Substitutions in a nanobody directed at a bacterial GIY-YIG protein

The target is a GIY-YIG domain-containing protein from bacteria. The site addressed by the nanobody spans a helical face, neighbouring strands and loops. Structures are computed rather than measured, and every verdict on binding rests on a prediction of interface quality.

Target sequence: MCYVYVLQSEKDRGLYIGFTANLRRRLAEHQQGVSISTKSRRPWRLIYYEAYLEKLDAEGREKFLKSGAGRTFLKKQLRNHFELFPLTPRDLT

Starting nanobody: QVQLQESGGGLVQAGGSLRLSCAASGRGASYYPYGWFRQAPGKEREFVAAISASGSYTKYVDSVKGRFTISRDNSKNTVYLEMNSLKPEDTAVYYCGASVAFFLGVTRVEGYDYWGQGTQVTVSS

A model of the two together, with the target as the first chain:
Amino acid sequence: MCYVYVLQSEKDRGLYIGFTANLRRRLAEHQQGVSISTKSRRPWRLIYYEAYLEKLDAEGREKFLKSGAGRTFLKKQLRNHFELFPLTPRDLT
Amino acid sequence: QVQLQESGGGLVQAGGSLRLSCAASGRGASYYPYGWFRQAPGKEREFVAAISASGSYTKYVDSVKGRFTISRDNSKNTVYLEMNSLKPEDTAVYYCGASVAFFLGVTRVEGYDYWGQGTQVTVSS
Repeated sequence: MCYVYVLQSEKDRGLYIGFTANLRRRLAEHQQGVSISTKSRRPWRLIYYEAYLEKLDAEGREKFLKSGAGRTFLKKQLRNHFELFPLTPRDLT
Repeated sequence: QVQLQESGGGLVQAGGSLRLSCAASGRGASYYPYGWFRQAPGKEREFVAAISASGSYTKYVDSVKGRFTISRDNSKNTVYLEMNSLKPEDTAVYYCGASVAFFLGVTRVEGYDYWGQGTQVTVSS
């Protein structure tokens, strides 16, 4: 299984989108501060993920979710979550 | 690895109060969400309360709402369960758990990745 996942920072309310073959291990790494790109924005909340059998499908989805169209998709898909935990203005564009 | 140590259990009369503590240590312990569970003799471990890493989200099982309060002090890496108006049915071993994927299983044992050894709470009638 290959996972594409979305984290929301509890510090700045912004998103991080990543890809992994081992979701629980990768989430632990983000919270433990192993990843330089996410360390300063801890703690993190997992808000969305997808699982794919094929790695290329997961990679394609990661690329889409990182795009403007993908961010629009996430705002619609997770609208009830973002009413409780609003995105920062930067992630709205 | 996160290590958890519960304390503060004991014997108390019905209507009494106890405050449980869960001292957490290890890499990233202050960045994890936590939960309290309990296990009565002959029963499965059941959800009591949970708190997010920042403390901004809490959840309680209905039977303890208004009586129990979960809180945390990240400067001490400690999670608390303040238990008031205790009833004999609250008698159990209380466990704290830490979760890497909190929203995958807030109320489920399977959603928690690290556990303490438990502390006994006994409420006499």

Residues are numbered sequentially along each chain, without an antibody numbering scheme. In the starting model, the binder's CDR1 loop meets target Q31, Q32, R42 and P43, and CDR2 meets target E10 and P43. CDR3 reaches the target's helical R24 and A28 and its strand residues L46 and Y49. This design is the current lead until a step improves on it.

Step 1 makes the CDR2 substitution A53→K, and the modelled interface deteriorates. The alanine rests against target P43, whereas the lysine variant cannot be placed reliably on the target. A long, charged side chain probably lacks room here.

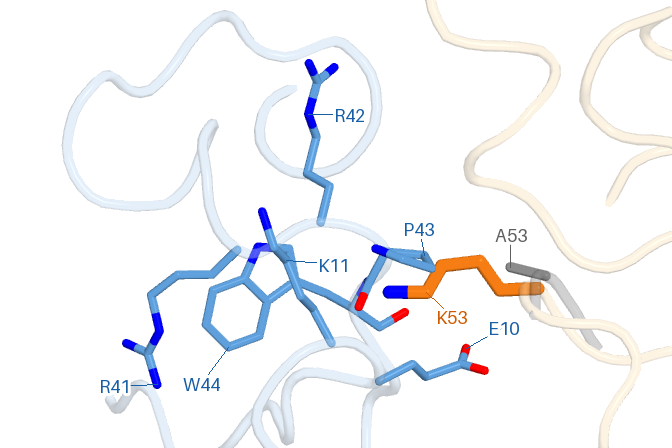
A53→K overlaid on the earlier pose, with the old side chain in gray, the new one in orange and target residues, including E10, R42 and P43, in blue. In every panel, a dashed line is a polar contact in that particular model; the text follows the consensus of the predictions, so the two can differ.

Step 2, R27→E in CDR1, leaves the modelled interface essentially unchanged. The arginine lies against target Q32 and hydrogen-bonds to its backbone, while the glutamate only grazes it. Binder Y57 gains contact with target F85, so the loss may be either minor or offset. The substitution is not kept.

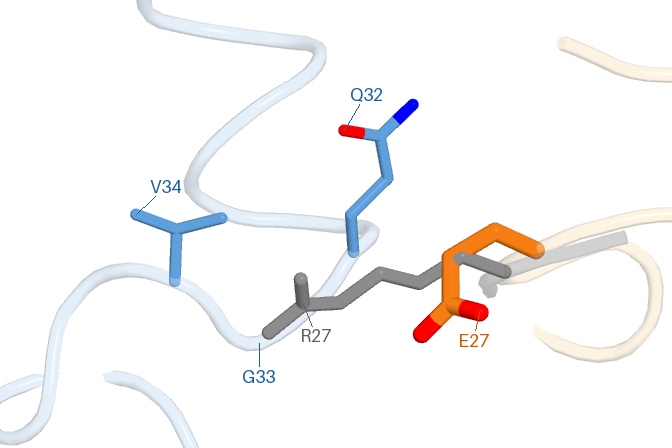
R27→E beside target Q32, G33 and V34.

With Y32→R in CDR1 at step 3, the modelled interface deteriorates. The tyrosine sits against target Q31 and hydrogen-bonds to target Q32. Arginine yields no dependable complex, suggesting that a flexible hydrogen-bond donor cannot replace the ring.

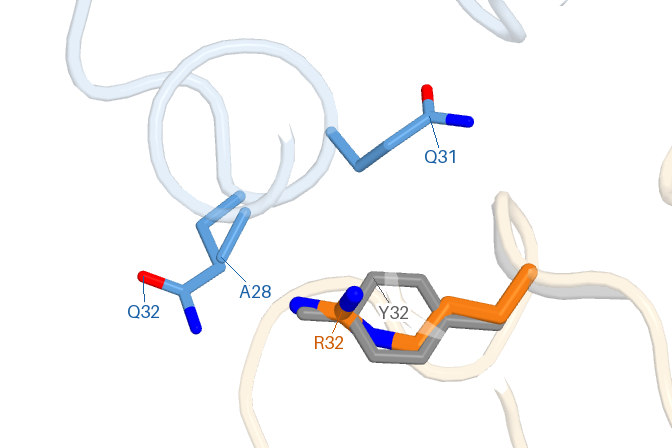
Y32→R overlaid on the earlier pose, near target A28, Q31 and Q32.

Step 4 combines Y31→S/A53→Q, and the modelled interface deteriorates. In the current lead, Y31 of CDR1 covers target R42 and P43 and hydrogen-bonds through its backbone to target Q31, while binder A53 also touches P43. The variant's placement is uncertain, and either lost aromatic surface or added bulk at position 53 could be responsible.

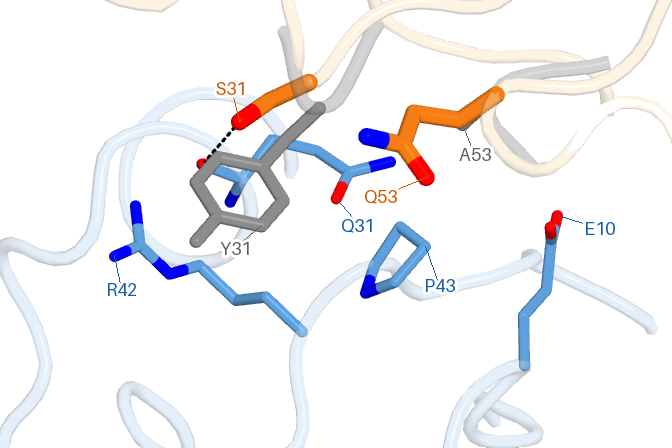
Y31→S/A53→Q with target E10, Q31, R42 and P43.

In step 5, V100→W in CDR3 causes the modelled interface to deteriorate. Valine fits against A28 of the target helix, and no reliable arrangement emerges with tryptophan. The indole is plausibly too large for so close an approach.

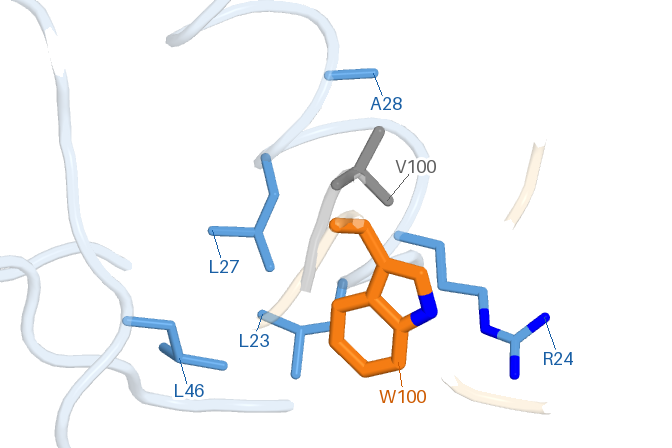
V100→W near target R24, L27 and A28.

Step 6 introduces A53→G in CDR2, and the modelled interface improves. Alanine's contact with target P43 gives way to a hydrogen bond from the glycine backbone to target E10. Binder S52 and S56 also gain hydrogen bonds to E10, and binder Y57 settles against target F85, although the bonds from binder R27 and Y31 to the helix are lost. Removing the methyl group appears to let the loop gather its donors around the carboxylate. This variant becomes the current lead.

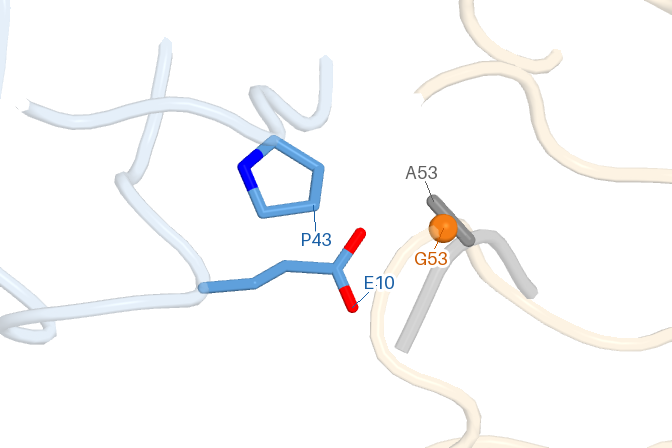
A53→G with target E10 and P43.

At step 7, S56→A in CDR2, the modelled interface deteriorates. Alanine lacks the hydroxyl that bonds to target E10, and the variant has no trustworthy docked position. This serine therefore seems to be a working part of the network around the glutamate.

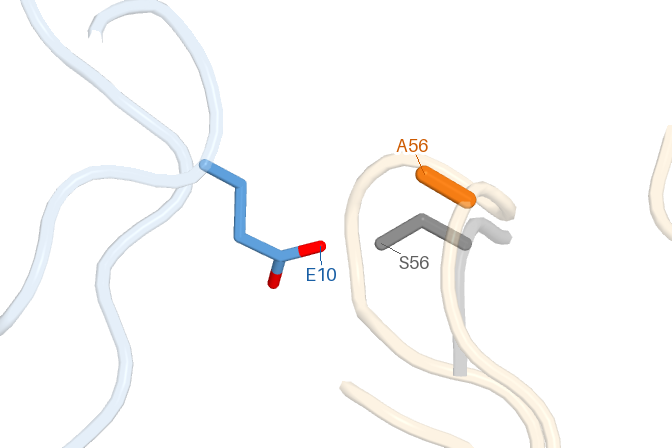
S56→A beside target E10.

Step 8 applies G28→A/A101→I, and the modelled interface improves. In CDR3, A101 only skims target Q31 and L46, whereas isoleucine packs against target L27, W44 and R45. Binder position 28, in CDR1, remains in marginal contact. Binder Y31 regains its backbone bond to target Q31 and binder V100 also contacts that residue, while binder R27 loses its packing with target Q32. Filling a largely hydrophobic patch is the likelier explanation, but neither substitution is tested alone. Both enter the current lead.

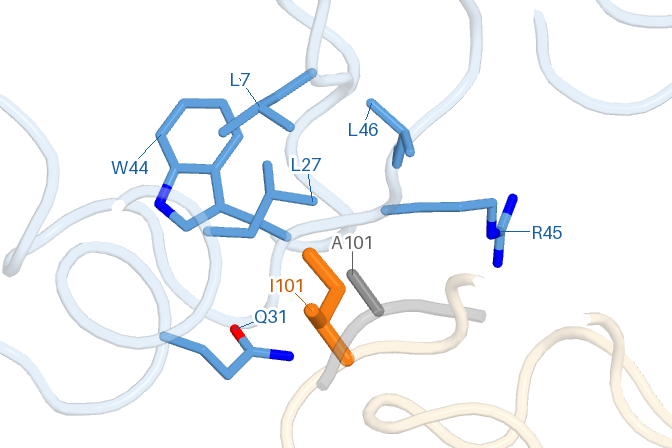
A101→I among target L27, W44, R45 and L46.

Step 9 is Y31→W in CDR1, under which the modelled interface deteriorates sharply. Tyrosine lies against target Q31, R42 and P43, but the tryptophan variant cannot be positioned with confidence. Aromatic character alone appears insufficient, with ring size or the hydroxyl also mattering.

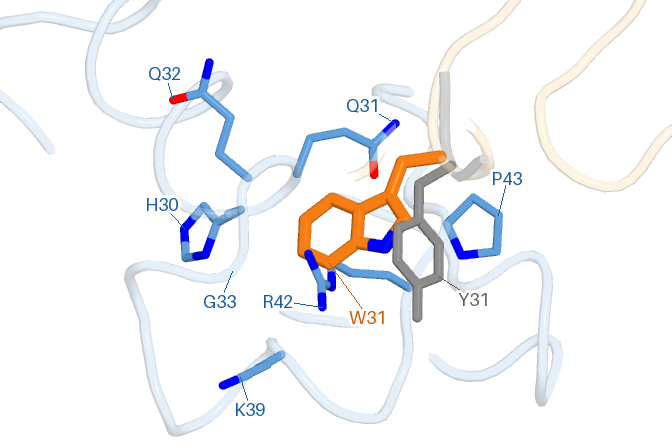
Y31→W overlaid on the earlier pose, near target Q31, R42 and P43.

With Y57→R in CDR2 at step 10, the modelled interface deteriorates greatly. Tyrosine contacts the ring of target F85, and arginine gives no credible complex. Lost aromatic packing may be compounded by a positive charge close to target R45.

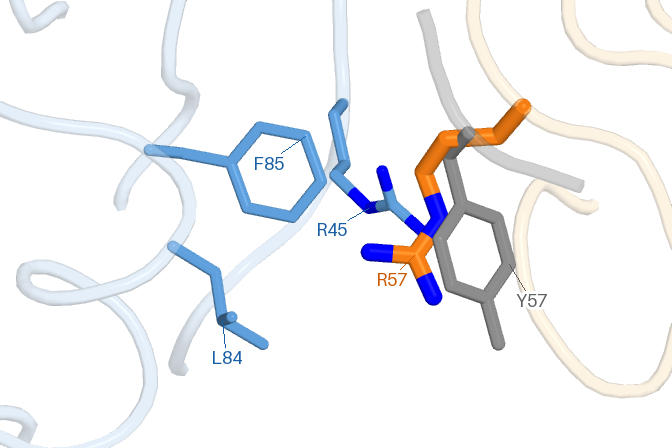
Y57→R with target R45, L84 and F85.

Step 11 tests Y57→F, and the modelled interface stays about level. Phenylalanine preserves the contact with target F85, implying that the ring matters here and the hydroxyl contributes little. The current lead retains tyrosine.

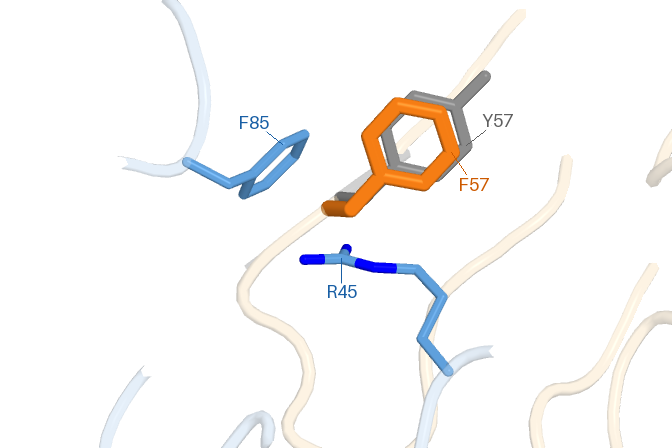
Y57→F with target R45 and F85.

After Y31→D/I101→F in step 12, the modelled interface deteriorates severely. The original residues contact target Q31, R42 and P43 and target L27, W44 and R45, respectively, while the variant finds no reliable placement. Aspartate removes a broad packing surface and phenylalanine may fit poorly where isoleucine sits, but their effects cannot be separated.

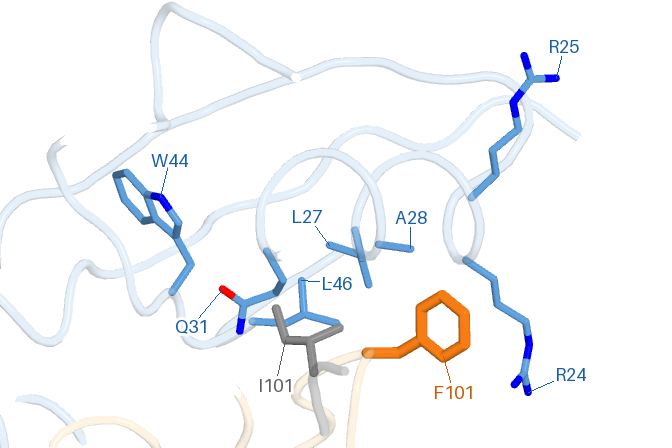
I101→F near target L27, Q31, W44 and L46.

Step 13 makes Y32→N in CDR1, and the modelled interface deteriorates markedly. Tyrosine leans on target Q31, whereas asparagine holds no consistent contact. Binder Y31 also loses its backbone bond to Q31, binder V100 its packing there, and binder F103 its contact with target L23. These wider losses suggest that the tyrosine helps seat both CDR1 and CDR3.

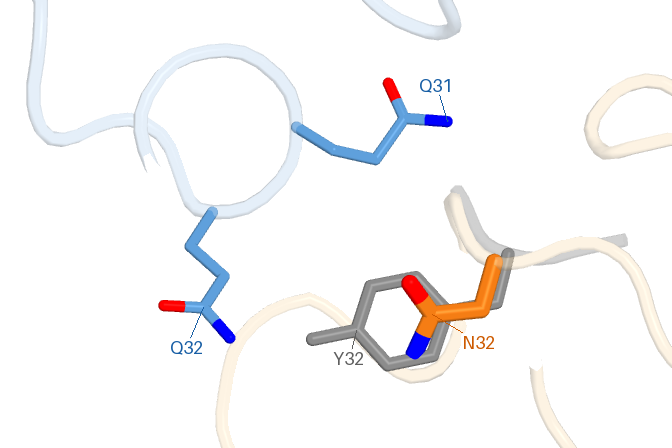
Y32→N beside target Q31 and Q32.

In step 14, Y32→T, the modelled interface again deteriorates sharply. With threonine in place of the ring that meets target Q31, the complex is no longer predicted with confidence. Together with arginine and asparagine, this indicates that polarity cannot stand in for the tyrosine's flat surface.

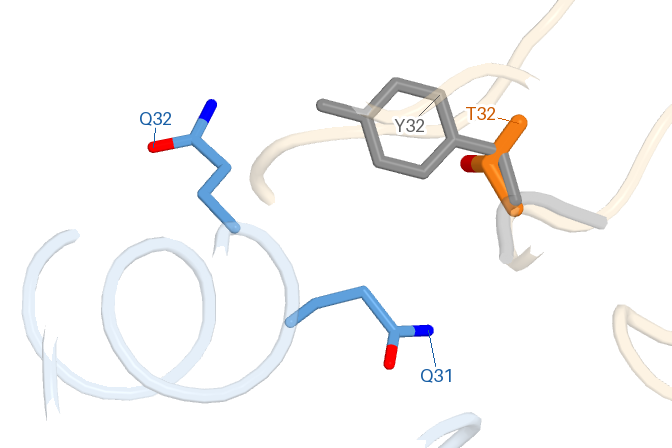
Y32→T overlaid on the earlier pose, beside target Q31 and Q32.

Step 15 introduces F102→W in CDR3, and the modelled interface improves greatly. Both side chains merely brush target L46, so the contacts do not explain the gain. The substitution joins the current lead.

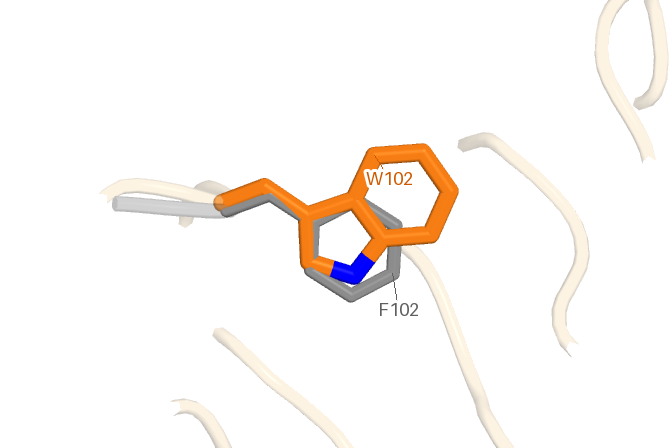
F102→W, with no target residue close enough to be drawn.

At step 16, A28→L/G55→L, the modelled interface deteriorates steeply. In the current lead, binder A28 of CDR1 now rests on target Q32, and G55 of CDR2 lightly touches target E10. The variant has no dependable placement. Either leucine could crowd the interface, and replacing glycine could distort the CDR2 turn, but the cause is unresolved.

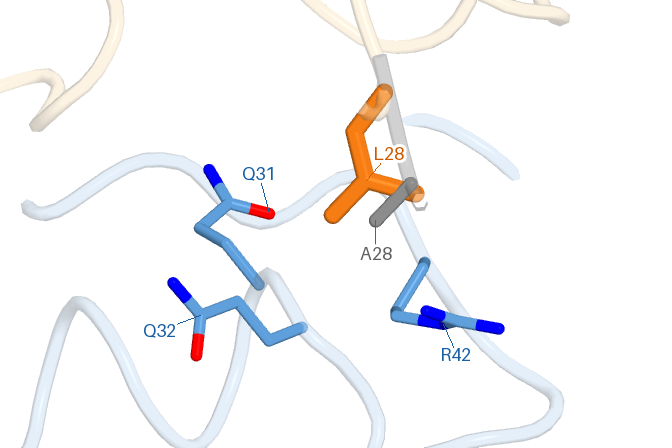
A28→L near target Q31, Q32 and R42.

The best design overall is that of step 15, carrying G28→A/A53→G/A101→I/F102→W. Its interface is confidently predicted and greatly improved over the starting model.

Final nanobody: QVQLQESGGGLVQAGGSLRLSCAASGRAASYYPYGWFRQAPGKEREFVAAISGSGSYTKYVDSVKGRFTISRDNSKNTVYLEMNSLKPEDTAVYYCGASVIWFLGVTRVEGYDYWGQGTQVTVSS

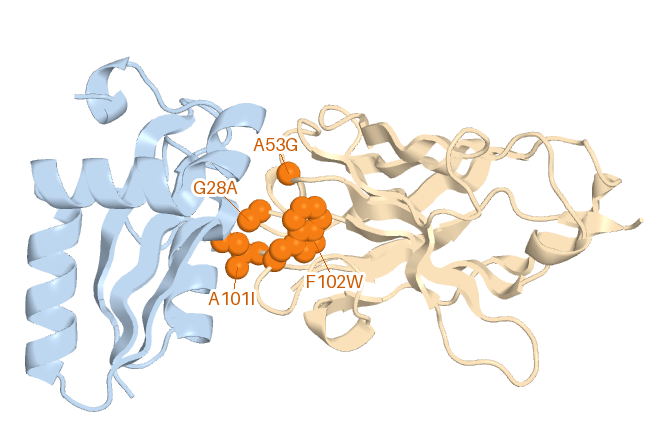
The final complex, with the target in pale blue, the binder in pale orange and side chains that differ from the start as orange spheres.

The predictions favor a binder that surrounds target E10 with small hydrogen-bond donors, here S52, S54, S56 and the backbone of G53, and that offers target F85 a tyrosine or phenylalanine ring at position 57. In CDR1 they favor tyrosine at both 31 and 32, together covering target Q31, Q32, R42 and P43. In CDR3, the preferred design places compact, branched V100 against the helix and I101 against target L27 and W44, the isoleucine having arrived together with alanine at binder position 28. Tryptophan is strongly preferred over phenylalanine at 102 despite little direct contact. Binder F103 covers target L23, L27, L46 and Y49, and binder D113 forms a salt bridge with target R24, although neither position is varied.

The predictions disfavor a long side chain at binder position 53, tryptophan at 31 or 100, loss of the hydroxyl at 56, and polar or charged replacements for the rings at 32 and 57. Added bulk at 28, 55 and 101 is also suspect, though that evidence comes only from paired substitutions.